# Nanobody designs against a ferritin-like protein

The target is a ferritin-like domain-containing protein from Actinomycetota.

Target sequence: MASRRHLYDIFNQFLRLARTAKLQYEQHLTDIDHEPAQSILANIINEENQHIQWLVTGIEDAGGIPAADHYDTVNPEVFEHMMRANYDLESQIVSEYELHLEEIWDPQLRALAEVILKQARSHKEEFRGLLEDFGTDELMDETG

Starting nanobody (the binder), numbered sequentially: EVQLVESGGGLVQAGGSLRLSCVASGIIVENSFLAWYRQPPGNERDWVATILEDMKTYADSVKGRFTVSRDNAKNTLYLQMNSLEPEDTATYYCWDFPNRIWGQGTLVTVSS

Predicted structure:
Amino acid sequence: MASRRHLYDIFNQFLRLARTAKLQYEQHLTDIDHEPAQSILANIINEENQHIQWLVTGIEDAGGIPAADHYDTVNPEVFEHMMRANYDLESQIVSEYELHLEEIWDPQLRALAEVILKQARSHKEEFRGLLEDFGTDELMDETG
Amino acid sequence: EVQLVESGGGLVQAGGSLRLSCVASGIIVENSFLAWYRQPPGNERDWVATILEDMKTYADSVKGRFTVSRDNAKNTLYLQMNSLEPEDTATYYCWDFPNRIWGQGTLVTVSS
């Protein structure tokens, strides 16, 4: 029975999302002129590279072949629309991990998924903060 | 180059305690996906514990007796082993998951 095959199929979905996020954020980083957002994107890109490495290793350990492809990126020309697209992508990533988390019984792979989920939630909040700075009269009260 | 060096193994009586160390170079332990494995004499390596970020997980056979931790200033991973049993006798290895690097191991012998 293919429970291990199902596991690496789940992780390949995660990997495609991580590759998509890395590519999308890299394009936005080169296109924007907003230094706080540049710093946030650079840090998130570094974390996505780490996620990709972990996911590749995890898929191989589960007996699978890591996917090399990714989903379509979203690359609007307006800064606010870029940050919205990034927020939406992180929201999709969070949803995918939450959907499958209970199916991941392997202790090392479960720990990997939980850490990536925690970081994706953090990324989502960073993009939300950038949107609020741009789209409202006041900042989120996070820095005091 | 990633290197992991275990130490702290030795002979201990049943019910005793040991603390194993894994000193790392070429990686930063704080950010790393690390695990302890053990290989009982004549057997395959068994997973013992994993640490990644704030997440710590343990094999059922060691829960409540073993604790994994880090000292970031010393770039060192620890395994505190309490209430040792003869079945804990093994060579203990630390493992760097992403780079697939093992340490050389440290022998723990628990006598009856």

All structures and changes in binding reported here are computational predictions, not measurements.

## 1. Position 98

The first design changes the binder's proline 98 to glutamine in CDR3, where the proline rests against target Gln53 and Trp54. It ranks better than the starting nanobody and becomes the reference. Gln98 hydrogen-bonds to target Thr57, and binder Thr50 gains contact with target Ala111. The amide probably helps by supplying a polar interaction that proline's ring cannot.

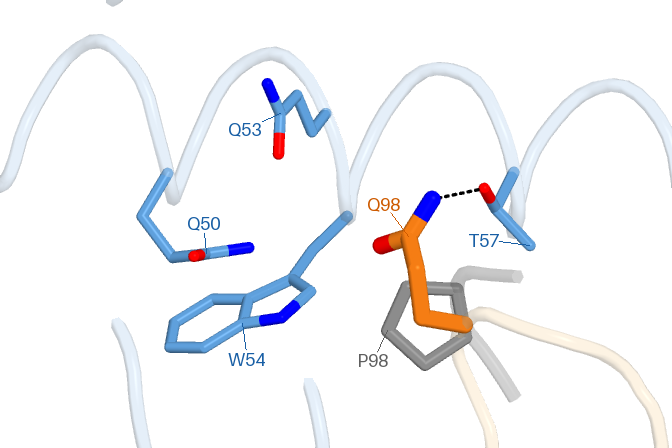
Proline 98 (gray) to glutamine (orange), with target Gln50, Gln53, Trp54 and Thr57 (blue). Here and below, any dashes link polar atoms that lie close in one sampled model; the discussion ignores those that don't recur across predictions.

## 2. Positions 54 and 97

This design combines aspartate 54 to proline in CDR2 with phenylalanine 97 to lysine in CDR3. Asp54 forms a salt bridge with target Lys118, while Phe97 lies across target Trp54, Thr57, Gly58, Gln108 and Leu112. The pair ranks far worse and is discarded. No reliable binding pose emerges. Charge on a largely nonpolar patch, a lost salt bridge or a constrained backbone could each be responsible.

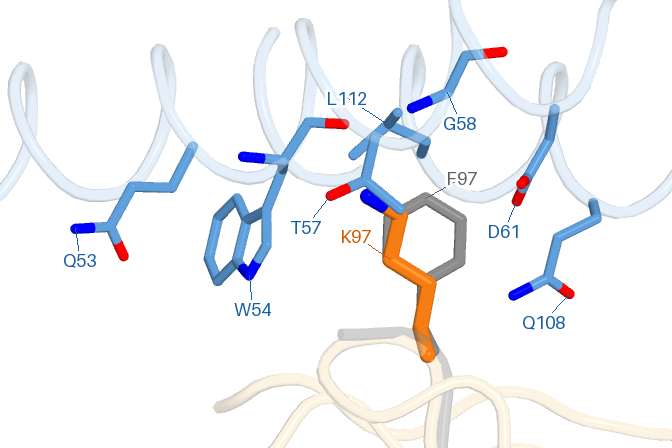
Phenylalanine 97 to lysine, overlaid on the reference pose, near target Trp54, Thr57, Gly58 and Leu112.

## 3. Position 54

Changing aspartate 54 to glutamate lengthens the binder side chain that pairs with target Lys118. The ranking is essentially unchanged, so Asp54 stays. Glu54 makes the same salt bridge, although binder Thr50 loses touch with target Ala111. The flexible lysine can apparently reach either acid.

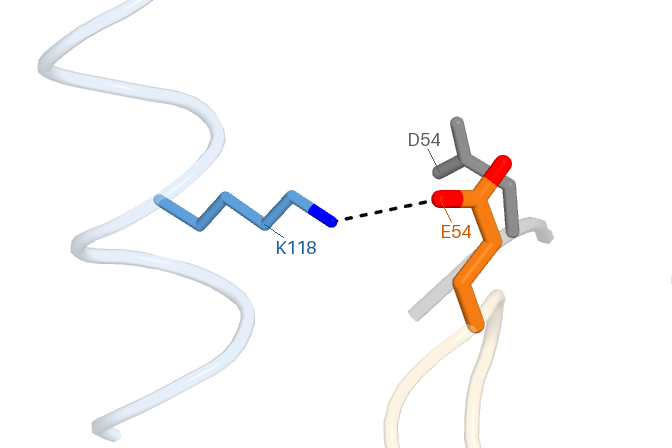
Aspartate 54 to glutamate, with target Lys118.

## 4. Position 33

In CDR1, the edit is phenylalanine 33 to arginine, replacing a ring that sits against target Trp54 and Leu112. The design underperforms the reference by a wide margin in silico and is dropped. Its placement on the target is uncertain. Burying a charge against these hydrophobic residues is probably costly.

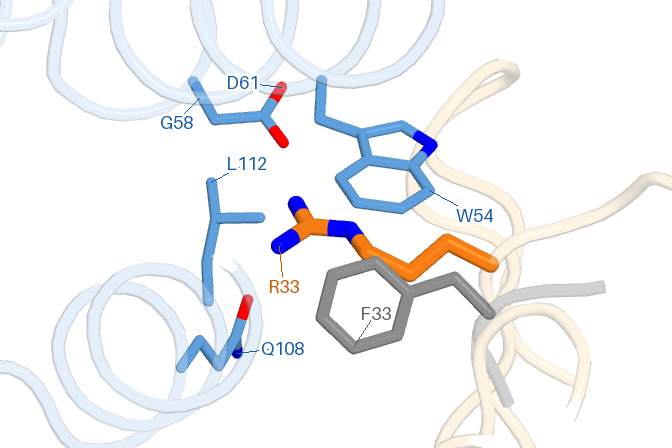
Phenylalanine 33 to arginine, near target Trp54, Gln108 and Leu112.

## 5. Position 52

The next edit, leucine 52 to phenylalanine, alters a CDR2 residue in contact with target Trp54 and Val115. It is predicted to weaken binding and is not kept. The model cannot settle on a pose. Both side chains are hydrophobic, which suggests that the larger, flat ring is the wrong shape.

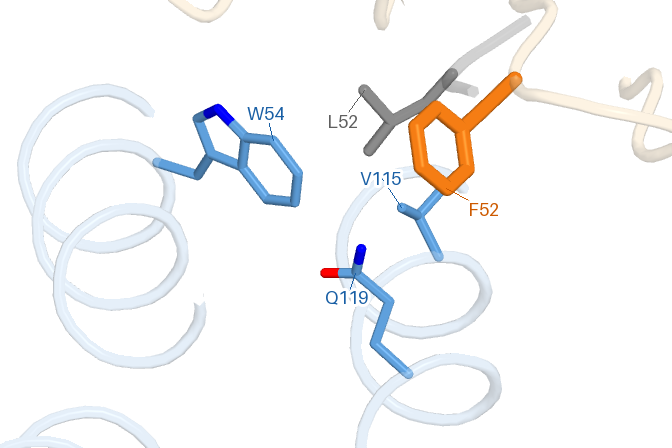
Leucine 52 to phenylalanine, with target Trp54, Val115 and Gln119.

## 6. Position 52

Here the binder's contact with target Trp54 and Val115 is changed from leucine 52 to arginine. This design ranks far worse, and Leu52 remains. Again there is no dependable pose. Arginine is both longer and charged, a likely mismatch for this nonpolar site.

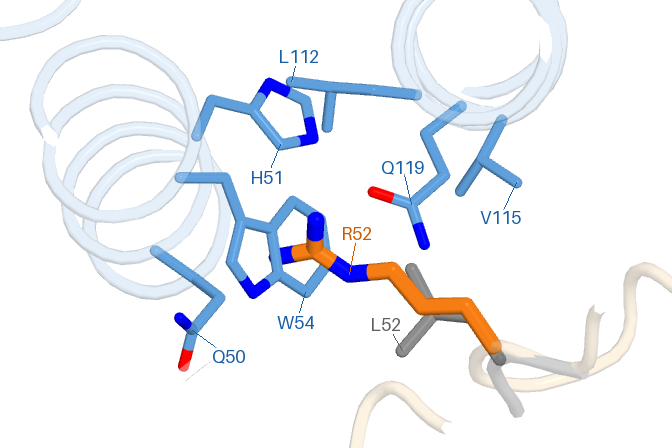
Leucine 52 to arginine, overlaid on the reference pose, near target Trp54, Leu112 and Val115.

## 7. Positions 52 and 55

Two CDR2 edits come together: leucine 52 to isoleucine and methionine 55 to lysine. Leu52 touches target Trp54 and Val115, and Met55 touches target Val115 and Lys118. The design outperforms the reference in silico, and both edits carry forward.

Ile52 keeps leucine's partners and also reaches target Ala111 and Leu112, while binder Thr50 loses its contact with Ala111. Lys55 lies against target Glu114 and Val115 and forms a salt bridge with the glutamate. Fuller hydrophobic packing and the new charge pair are both plausible causes, and this design does not separate them.

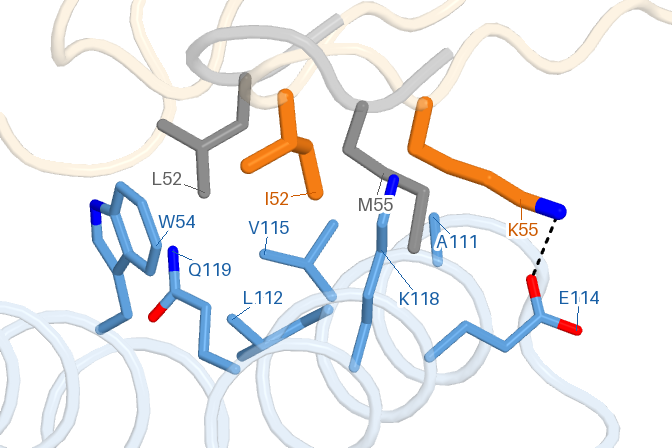
Leucine 52 to isoleucine and methionine 55 to lysine, with target Trp54, Ala111, Leu112, Glu114 and Val115.

## 8. Position 33

The edit phenylalanine 33 to arginine recurs in the updated reference, where the ring contacts target Trp54, Gln108 and Leu112. It is predicted to weaken binding greatly and is rejected. As before, no convincing pose is found, so the revised CDR2 does not seem to make a charge here any more acceptable.

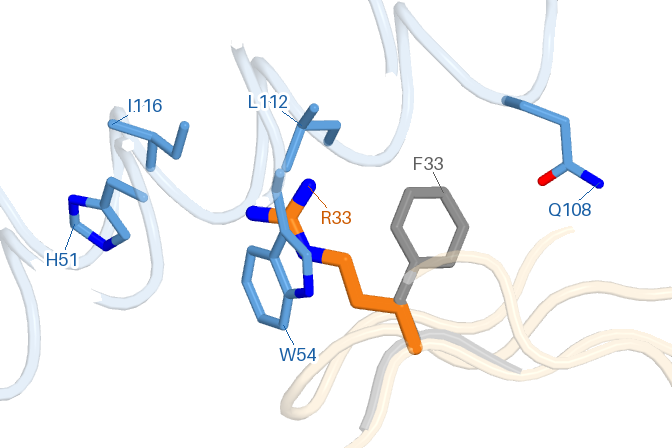
Phenylalanine 33 to arginine, overlaid on the reference pose, near target Trp54, Gln108 and Leu112.

## 9. Position 57

This design changes the binder's threonine 57 to valine in CDR2, where the threonine only grazes target Ala111. It ranks better and becomes the reference. Val57 settles against Ala111, and swapping a hydroxyl for a methyl group probably suits that nonpolar neighbor.

More distant shifts may also contribute. Binder Trp47 gains a hydrogen bond to target Gln108, and backbone hydrogen bonds link binder Asn31 to target Gln50 and binder Phe97 to target Thr57. Meanwhile, Phe97 leaves target Trp54, and binder Gln98 loses its bond to target Thr57.

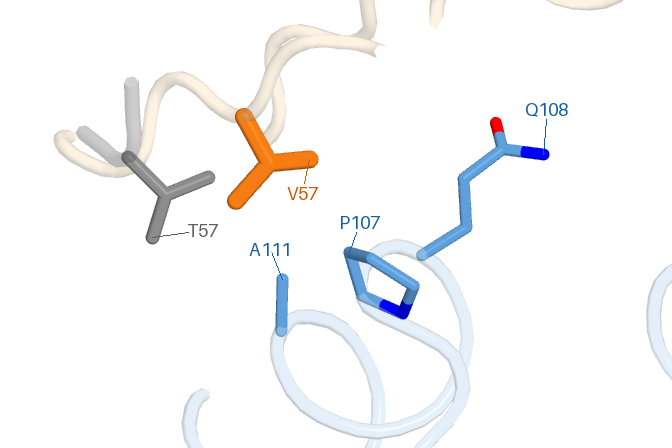
Threonine 57 to valine, with target Pro107, Gln108 and Ala111.

## 10. Position 100

In CDR3, the edit is arginine 100 to aspartate. The arginine rests on target Thr57 and forms salt bridges with target Glu60 and Asp61. The design underperforms in silico, so Arg100 stays. Asp100 places a negative charge close to Asp61, probably turning attraction into repulsion. Added contacts from binder Trp95 to target Asp61, and from binder Phe97 to target Trp54 and Leu112, do not compensate.

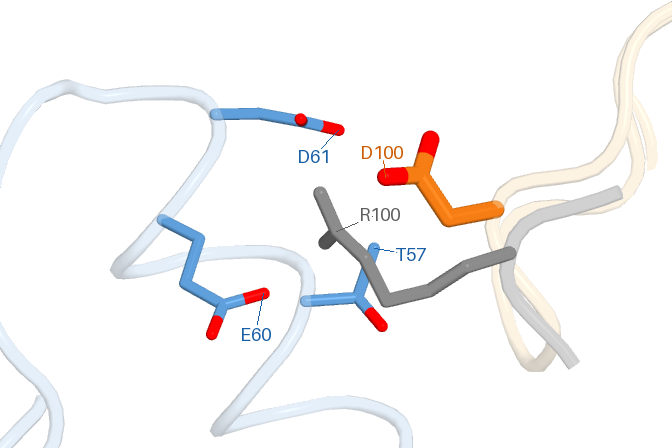
Arginine 100 to aspartate, with target Thr57, Glu60 and Asp61.

## 11. Position 52

Changing isoleucine 52 to tyrosine replaces the binder side chain nestled among target Trp54, Ala111, Leu112 and Val115. The result ranks far worse and is set aside. The complex cannot be modelled with confidence. Together with the phenylalanine and arginine designs, this suggests a site too snug for large side chains.

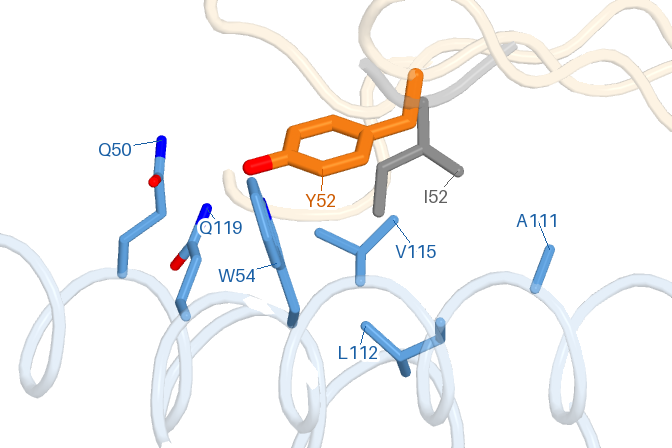
Isoleucine 52 to tyrosine, overlaid on the reference pose, near target Trp54, Ala111, Leu112 and Val115.

## 12. Positions 52 and 100

This design pairs isoleucine 52 to leucine with arginine 100 to tyrosine. Ile52 contacts target Trp54, Ala111, Leu112 and Val115, while Arg100 touches target Thr57 and pairs with Glu60 and Asp61. Predicted binding weakens sharply, and neither edit is kept. No reliable pose results. Earlier references accommodate Leu52, so the loss of arginine's charge is the likelier cause, although neither edit is tested alone.

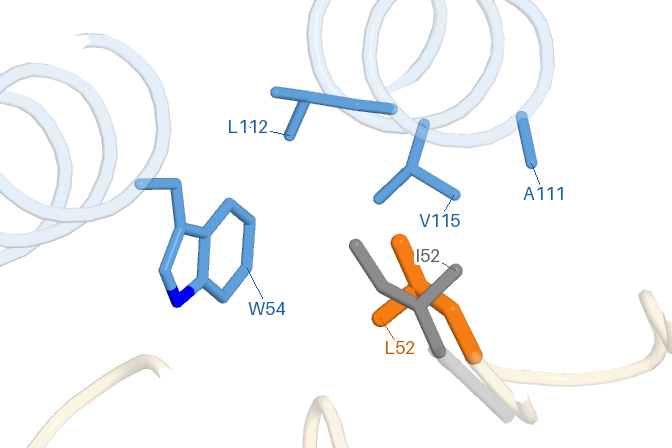
Isoleucine 52 to leucine, with target Trp54, Ala111, Leu112 and Val115.

## 13. Position 53

In CDR2, the edit is glutamate 53 to leucine. The glutamate touches target Val115, forms a salt bridge with Lys118 and hydrogen-bonds to Gln119. The design outperforms the reference in silico and replaces it.

Leu53 keeps only the Val115 contact. Binder Phe97 returns to target Trp54, but the backbone hydrogen bonds of binder Asn31 and Phe97 disappear, as does the packing of binder Lys55 against target Glu114. These contacts do not readily explain the gain. Leucine may simply be cheaper to bury beside valine than an acid is.

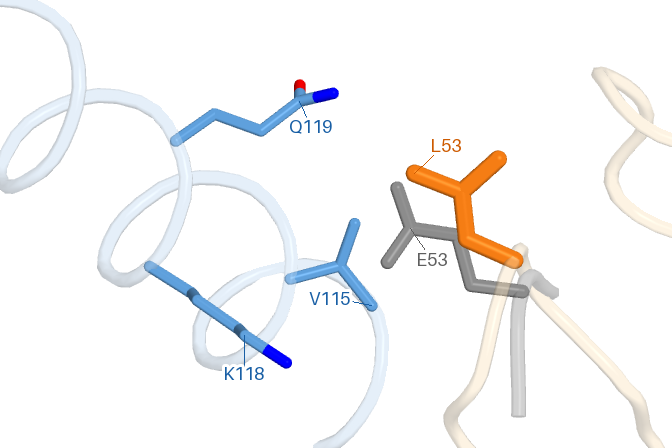
Glutamate 53 to leucine, with target Val115, Lys118 and Gln119.

## 14. Position 54

The edit aspartate 54 to glutamate is repeated, now that the binder's Asp54 has no persistent contact with the target. The design ranks level with the reference and is not adopted. Glu54 finds no lasting partner either, which probably explains why the extra length makes little difference.

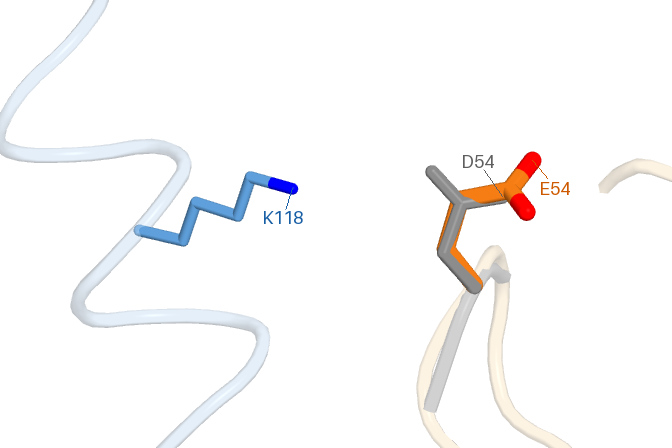
Aspartate 54 to glutamate, with target Lys118.

## 15. Position 33

Changing phenylalanine 33 to glycine removes the binder side chain that covers target Trp54 and Leu112. The design ranks worse, and Phe33 is retained. Gly33 only brushes Trp54, and binder Ile52 loses target Ala111. Lost hydrophobic packing probably outweighs the contacts gained by binder Asn31, Asp54 and Val57 with target Gln50, Lys118 and Pro107, respectively.

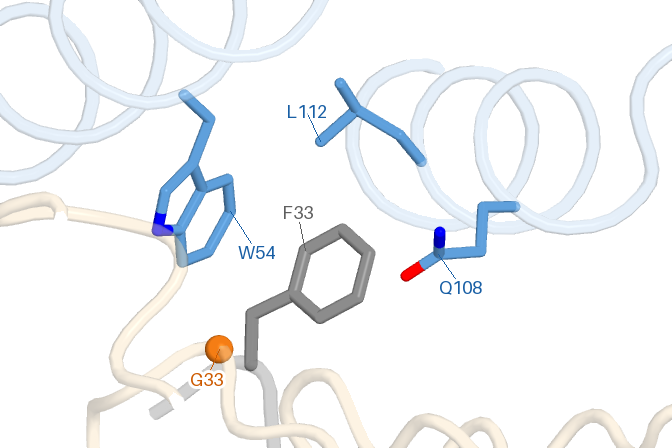
Phenylalanine 33 to glycine, with target Trp54, Gln108 and Leu112.

## 16. Positions 32 and 98

This design combines serine 32 to valine in CDR1 with glutamine 98 to methionine in CDR3. Ser32 lightly touches target Trp54, and Gln98 rests on target Gln53. The pair is predicted to weaken binding and is discarded. Val32 makes no stable contact, while Met98 stays against Gln53. Binder Val57 gains target Pro107, but binder Phe97 loses target Trp54 and Gly58. That disturbance may explain the decline, though it cannot be assigned to either edit.

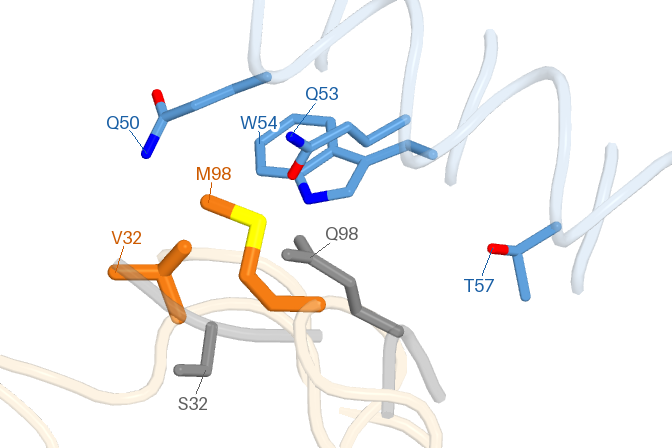
Serine 32 to valine and glutamine 98 to methionine, with target Gln50, Gln53, Trp54 and Thr57.

## What the predictions favor

The best overall is design 13, which carries Ile52, Leu53, Lys55, Val57 and Gln98. It ranks far better than the starting nanobody, and its interface is predicted with confidence.

Final sequence: EVQLVESGGGLVQAGGSLRLSCVASGIIVENSFLAWYRQPPGNERDWVATIILDKKVYADSVKGRFTVSRDNAKNTLYLQMNSLEPEDTATYYCWDFQNRIWGQGTLVTVSS

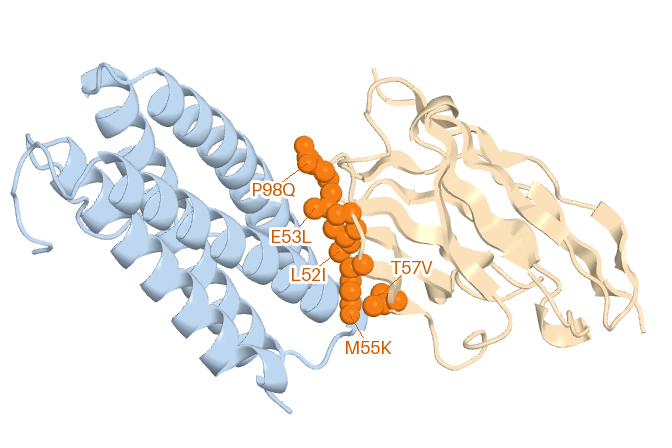
The final complex, with the target in pale blue, the binder in pale orange and the changed side chains as orange spheres.

The predictions favor hydrophobic coverage of the target's helical surface around Trp54, Ala111, Leu112 and Val115. On the binder, that means aromatic rings at 33 and 97, a compact branched side chain at 52, leucine at 53 and valine at 57. The support for Phe97 comes from its contacts and a single paired edit.

Around this core, the favored binder has positive charges that meet the target's acids: Arg100 with Glu60 and Asp61, and Lys55 with Glu114. Binder Tyr37, Trp47 and Thr50, never edited, hydrogen-bond to target Gln108. Glutamine is preferred to proline at binder position 98, where it ends up against target Gln53, and position 54 accepts either acid.

The predictions argue against arginine or glycine at binder position 33, aromatic rings or arginine at 52, and an acid at 100.